Student: The target is a bacterial nucleotidyltransferase domain-containing protein, or possibly one domain of it: MARKTVLKYSNDPLVRKFREVYLPRIVAAFDPEEVWLFGSRVRGDAMVESDLDAIVVSEAFAGVAWPERMVCVARAADLKNAIEILCYTPEEFRGKREELGIVQAAVEEGRRVHSKRRKNT

The starting design is a 73-residue minibinder: QDDFLRRILNRRQARRLLRRARAEVGVDPSATTVVKALLKENDGVIPVADFVLVLSSFAKDPEAVVRAVRRNL

The two are predicted to dock like this:
Amino acid sequence: MARKTVLKYSNDPLVRKFREVYLPRIVAAFDPEEVWLFGSRVRGDAMVESDLDAIVVSEAFAGVAWPERMVCVARAADLKNAIEILCYTPEEFRGKREELGIVQAAVEEGRRVHSKRRKNT
Amino acid sequence: QDDFLRRILNRRQARRLLRRARAEVGVDPSATTVVKALLKENDGVIPVADFVLVLSSFAKDPEAVVRAVRRNL
């Protein structure tokens, strides 16, 4: 690896590409209630090669198995970058927020980059 | 046949099979990112059935994916 590089969230080119390219495609395809970014690129301890971590919360995933959700999101976004996207329904997301795990950690340290309800209330 | 699809891969096995399948069959690089996300969701493991589904979704020849994974498992 090259040297460790501390990336600021506000100046992270992968975060910018997600917000400008991938997020609009995801919103158009899935009308998500929320989208979150989390992990090292949000904490500020990422290396240049670090993946970007994301959560997409949408009713569109109801009744859809885990691998199919992630395939559909990657295809709809035409994903060309290392962005690991976890996909939950709103009910699943609400439940997982109350459990010790990756979702709870993401809500605690992450940043919500899209909200259908919170921004409109 | 059921036994094949019911097997569970860890991160090392999944990485190896992905490399082999991509070398033998044309699979879009996006498959790697999806496999990583599934491994993260499933605490470092992935069922072969889910692995095959993902690679097949990103390949021009899904049946070749099945054969490649079976051959290298």

How does it sit on the target?

Tutor: Every structure and binding effect discussed here is computed, not measured. The binder's second helix lies across the target's Trp66, Pro67 and Met70 and the strand around Glu84, with lysines reaching the target's acidic Asp51, Asp53 and Glu84. Its third helix rests against the target helix carrying Pro67, Glu68, Val71 and Arg75.

Student: What does the replacement D28E do to the binder?

Tutor: Asp28 sits in a loop, with no lasting target contact. With glutamate there, predicted affinity increases. Glu28 forms a salt bridge with the target's Arg75, probably thanks to its longer reach, while binder Ser57 loses its backbone hydrogen bond to that arginine. This mutant becomes the working design, the base for further changes and comparisons.

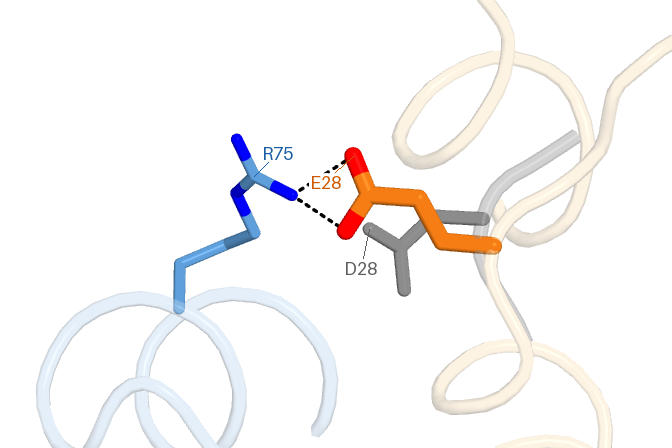
D28E beside target Arg75, with the old side chain gray, the new one orange and the target blue. The close-ups each come from a single predicted structure, whose polar contacts are dashed; only those that persist from model to model count as bonds in the text.

Student: What about E41Q with F58I?

Tutor: Glu41, in the second helix, touches the target's Trp66, hydrogen-bonds to Tyr88 and pairs with Lys96. Binder Phe58, in the third, lies against target Val71 and Arg75. This mutant is predicted to bind much more weakly. Gln41 reaches the backbone of target Cys87, but Ile58 only grazes the ring's former partners, and binder Glu28 loses its salt bridge. Lost aromatic packing may be responsible, though this pair alone cannot establish that.

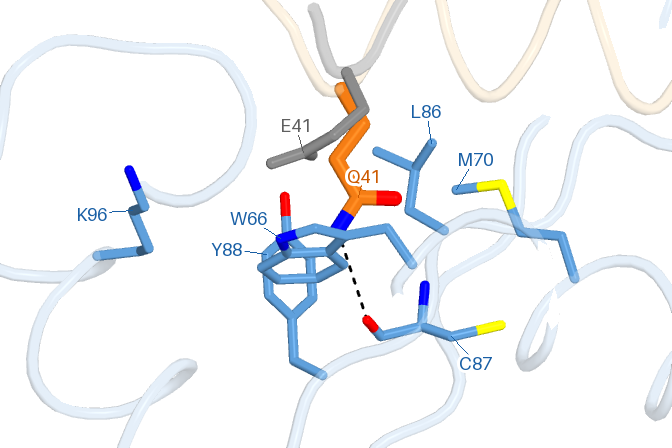
E41Q among target Trp66, Met70, Cys87, Tyr88 and Lys96.

Student: And A37N together with E41D?

Tutor: Ala37, in the second helix, nestles against the target's Met70 and Glu84, while binder Glu41 engages target Trp66, Tyr88 and Lys96. Predicted affinity decreases sharply. Asn37 hydrogen-bonds to the backbone of target Ile83, and Asp41 to target Trp66, but the shorter acid lies near the target's Glu84. Repulsion there, and lost packing at binder Thr33 and Lys36, may outweigh the new bonds.

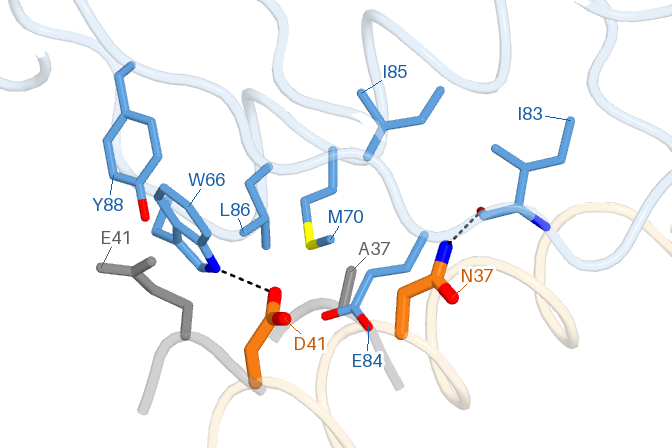
E41D and A37N with target Trp66, Met70, Ile83 and Glu84.

Student: How does A37F fare?

Tutor: It replaces the methyl group facing the target's Met70 and Glu84, and scores far below the working design. No reliable bound arrangement emerges, so I cannot describe new contacts. The ring is probably too large for the space.

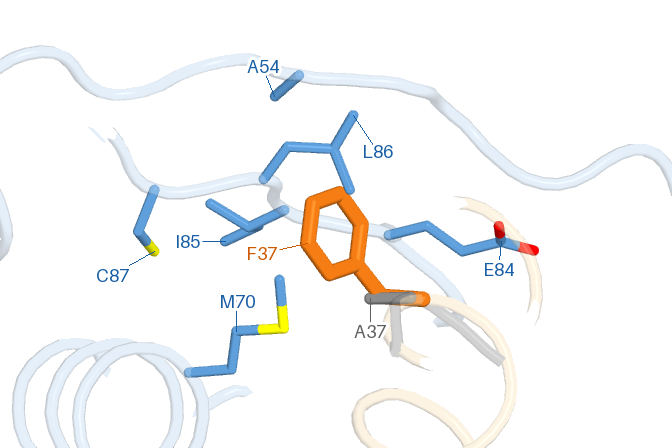
A37F laid onto the earlier design's pose, near target Met70, Glu84, Ile85 and Leu86.

Student: What happens with E41R?

Tutor: This reverses the charge beside the target's Trp66, Tyr88 and Lys96, and is predicted to diminish binding. Of those partners, Arg41 keeps only Trp66. Losing the hydrogen bond and salt bridge is a plausible cause, and binder Ala37 also slips off target Met70.

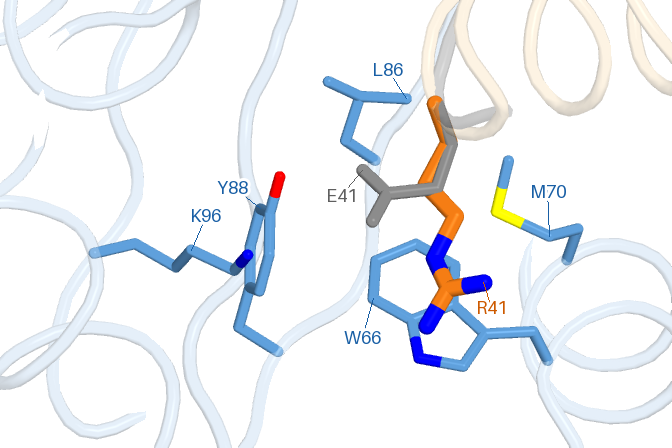
E41R with target Trp66, Tyr88 and Lys96.

Student: What about T33S and S57G?

Tutor: Thr33, in the second helix, rests on the target's Ala82, Ile83 and Glu84, and binder Ser57, in the third, on target Val71. The mutant is predicted to bind more weakly. Both smaller residues merely brush the target. Reduced packing could explain it, as could glycine's tendency to loosen helices.

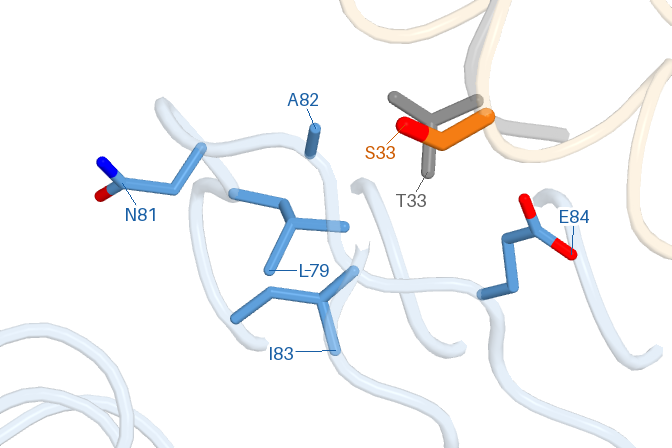
T33S near target Asn81, Ala82, Ile83 and Glu84.

Student: And A37S with K40R?

Tutor: Ala37 touches target Met70 and Glu84. Binder Lys40, a turn further along, forms salt bridges with the target's Asp53 and Glu84 and leans on Leu86 and Ile102. Together the replacements are predicted to diminish binding greatly. Arg40 keeps both bridges but stops packing against target Glu84 and Leu86, and Ser37 retains only target Met70. Preserving charge seems insufficient, though either replacement could be the cause.

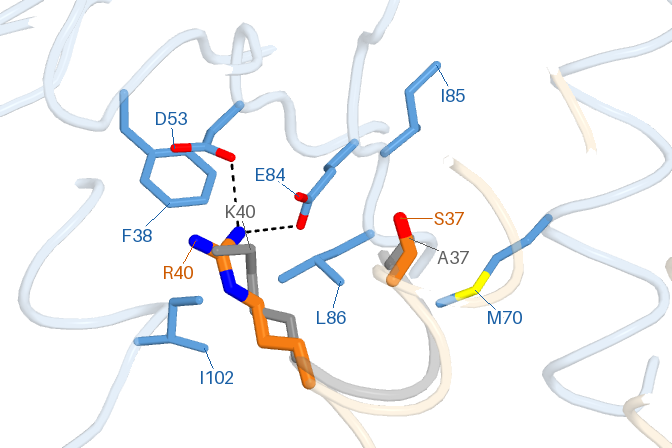
K40R and A37S among target Asp53, Met70, Glu84, Leu86 and Ile102.

Student: What do K40M and L53Q do?

Tutor: Lys40 pairs with the target's Asp53 and Glu84, while binder Leu53, in the third helix, covers target Pro67 and Glu68. The mutant scores far below the working design, and its placement is too uncertain to read contacts from. Removing a charge from an acidic patch and making a hydrophobic contact polar could each be costly.

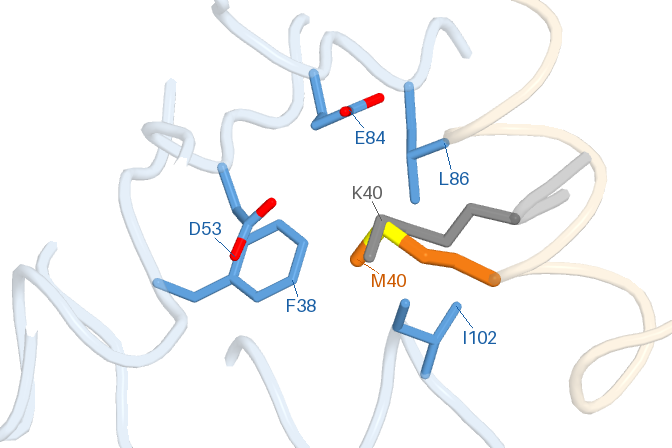
K40M with target Asp53, Glu84, Leu86 and Ile102.

Student: How about K36L?

Tutor: Lys36, in the second helix, makes a salt bridge to the target's Asp51 and lies along Glu84. Predicted affinity decreases. Leu36 still touches target Glu84 but cannot form the bridge, suggesting that the charge is useful. Binder Leu53 also loses its packing.

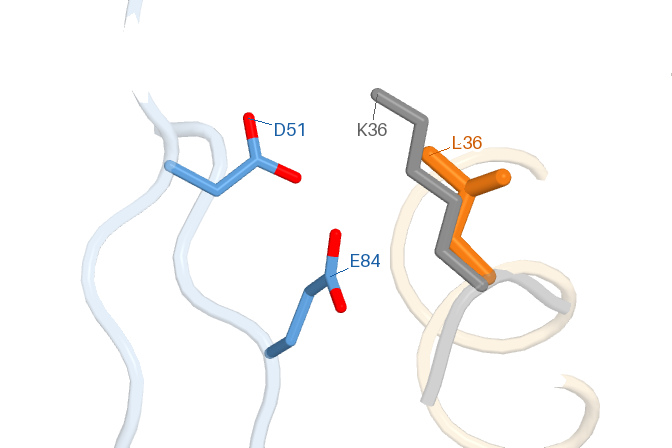
K36L beside target Asp51 and Glu84.

Student: What does E41Q do alone?

Tutor: Glu41 still contacts the target's Trp66, Tyr88 and Lys96. Its replacement is predicted to boost binding. Gln41 gives up the salt bridge, but fits against the target's Trp66, Met70, Leu86 and Tyr88 and hydrogen-bonds to the Cys87 backbone. A neutral amide, which can donate hydrogen bonds, probably suits this largely hydrophobic spot better than a charge. That points to F58I as the liability in the earlier pair. E41Q joins D28E in the working design.

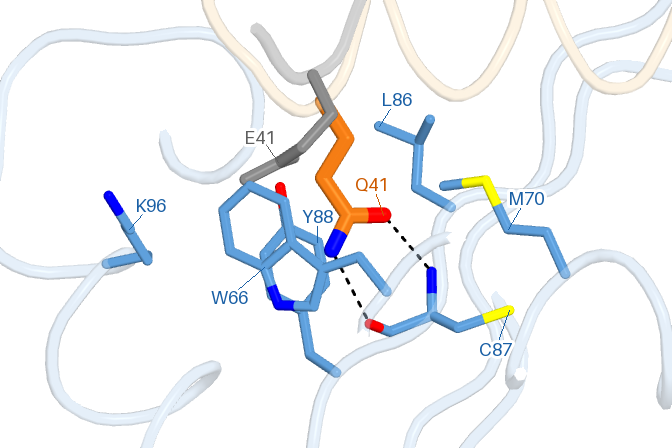
E41Q with target Trp66, Met70, Leu86, Cys87 and Tyr88.

Student: And K40S?

Tutor: Lys40 bridges the target's Asp53 and Glu84 and contacts Leu86 and Ile102. With serine, predicted affinity decreases steeply. Ser40 hardly reaches the target, and both bridges vanish. This single replacement suggests that lysine's combination of length and positive charge matters.

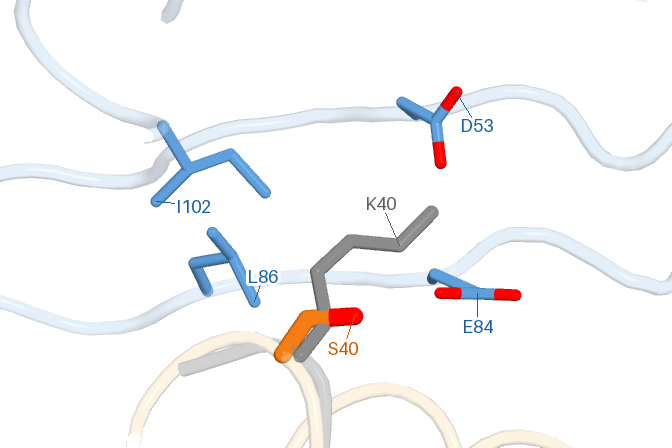
K40S near target Asp53, Glu84, Leu86 and Ile102.

Student: What about T33M with K40N?

Tutor: Thr33 meets the target's Ala82, Ile83 and Glu84, and binder Lys40 holds the salt bridges just described. This mutant is predicted to bind far more weakly. Met33 touches target Leu79, Ala82 and Ile83, while Asn40 offers only a hydrogen bond to target Glu84. Binder Gln41 also loses its bond to target Cys87. Given K40S, the missing lysine is a likely cause, and methionine's own effect stays unknown.

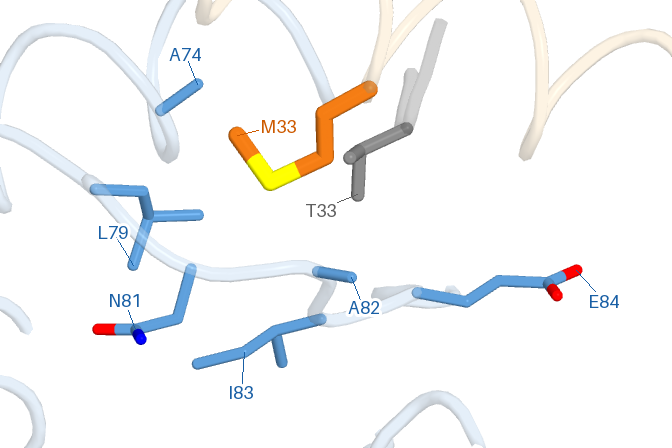
T33M among target Leu79, Ala82, Ile83 and Glu84.

Student: How does A37R fare?

Tutor: Ala37 sits against target Met70 and Glu84, and the arginine mutant scores far below the working design. The prediction offers no dependable placement. Despite the acids nearby, there is probably no room for so long a side chain.

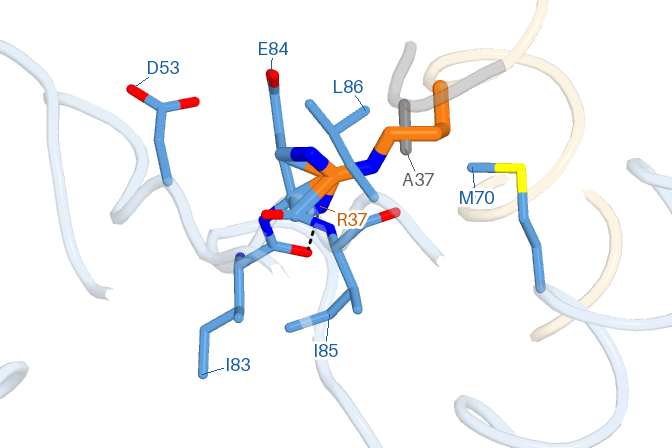
A37R with target Asp53, Met70, Glu84 and Leu86.

Student: What happens with G26P and T33S?

Tutor: Gly26 is a loop residue without a stable target contact, and Thr33 lies on the target's Ala82, Ile83 and Glu84. The mutant is predicted to bind more tightly. Pro26 makes no steady contact either, Ser33 only skims the surface, and binder Ala37 gains target Ile85. These contacts do not readily explain the gain. Proline may stiffen the loop, but neither replacement appears alone, so neither gets the credit. Both enter the working design.

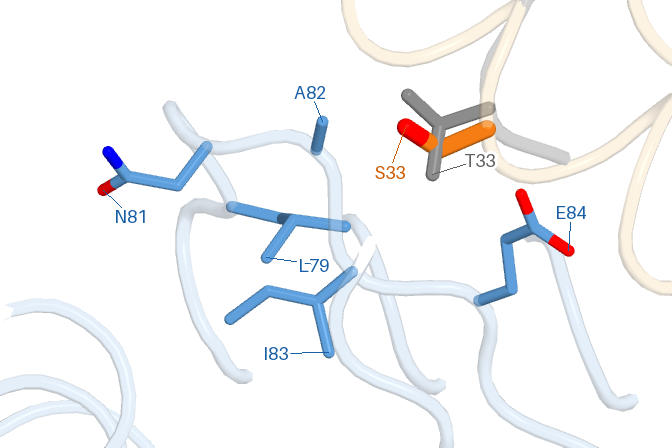
T33S beside target Leu79, Asn81, Ala82, Ile83 and Glu84.

Student: And K36E with Q41E?

Tutor: Lys36 pairs with target Asp51, and binder Gln41 bonds to the backbone of target Cys87. Predicted affinity decreases greatly. Both interactions disappear, and Glu36 sits near the like charge of target Glu84, although Glu41 hydrogen-bonds to target Tyr88. The earlier single replacements suggest that both changes contribute.

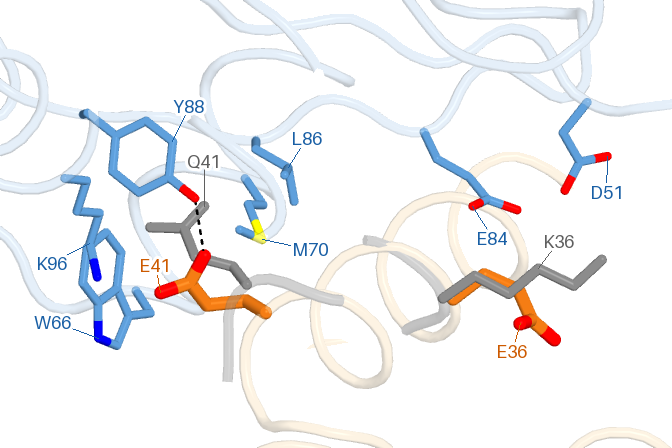
Q41E and K36E with target Asp51, Trp66, Glu84 and Tyr88.

Student: What does A37V do?

Tutor: Ala37 now touches the target's Met70, Glu84 and Ile85. Valine is predicted to diminish binding severely. It keeps those contacts and adds target Leu86, but binder Gln41 loses its hold on target Cys87 and Tyr88. Even modest extra bulk may wedge the helix away, consistent with the phenylalanine and arginine results.

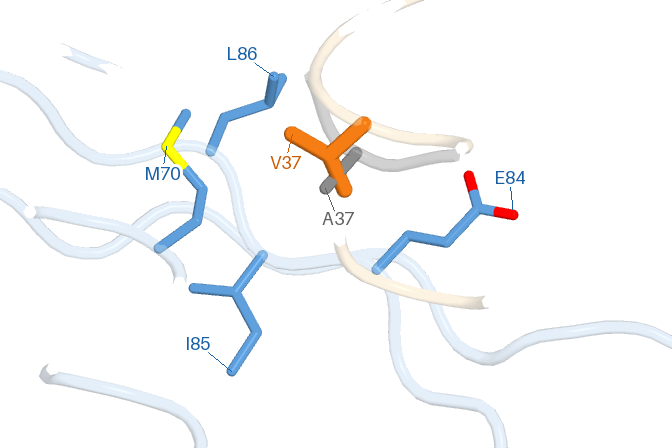
A37V among target Met70, Glu84, Ile85 and Leu86.

Student: What about S30V with N42G?

Tutor: Both lie in the second helix, where Ser30 now only brushes target Leu79 and Asn42 rests on target Trp66. The mutant scores above the working design, so both are kept. Val30 settles against target Leu79, Gly42 makes little contact, and binder Lys40 regains packing with target Leu86, though binder Glu28 loses its salt bridge. The hydrophobic contact made by valine is a plausible reason, but the two effects cannot be separated.

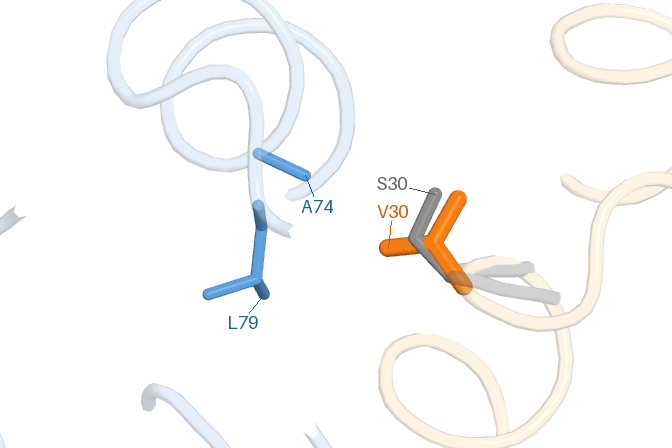
S30V near target Ala74 and Leu79.

Student: Which design comes out best overall?

Tutor: The one carrying G26P, D28E, S30V, T33S, E41Q and N42G. It is predicted to bind far more tightly than the starting design, with a confidently modelled interface.

Its sequence is: QDDFLRRILNRRQARRLLRRARAEVPVEPVATSVVKALLKQGDGVIPVADFVLVLSSFAKDPEAVVRAVRRNL

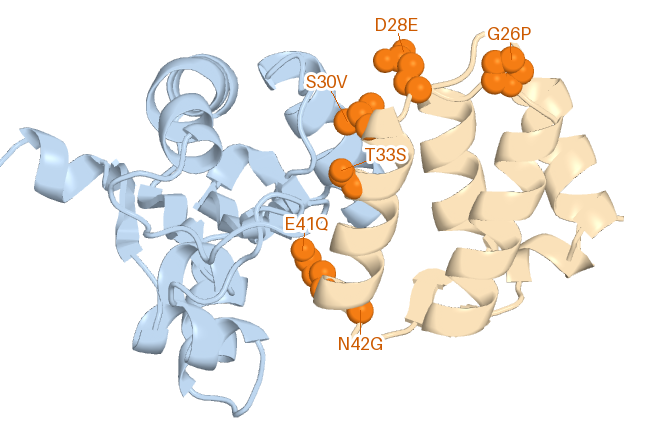
The final complex, with the target pale blue, the binder pale orange and side chains that differ from the start as orange spheres.

Student: So what does this target want from a binder?

Tutor: The predictions favor a second helix that fits closely, with a small alanine at binder position 37 and lysines at 36 and 40 facing the target's Asp51, Asp53 and Glu84. At binder position 41 they favor neutral glutamine, which reaches the target's Cys87 backbone amid hydrophobic and aromatic side chains. Binder Phe58 seems worth keeping against target Val71 and Arg75, while binder Val34 and Leu38 cover target Met70 but remain untested.

Around the edges, they favor Glu28 in the binder, although its salt bridge does not persist, along with Pro26 paired with Ser33 and Val30 paired with Gly42. They argue against enlarging Ala37, giving up either lysine, or putting a charge at position 41.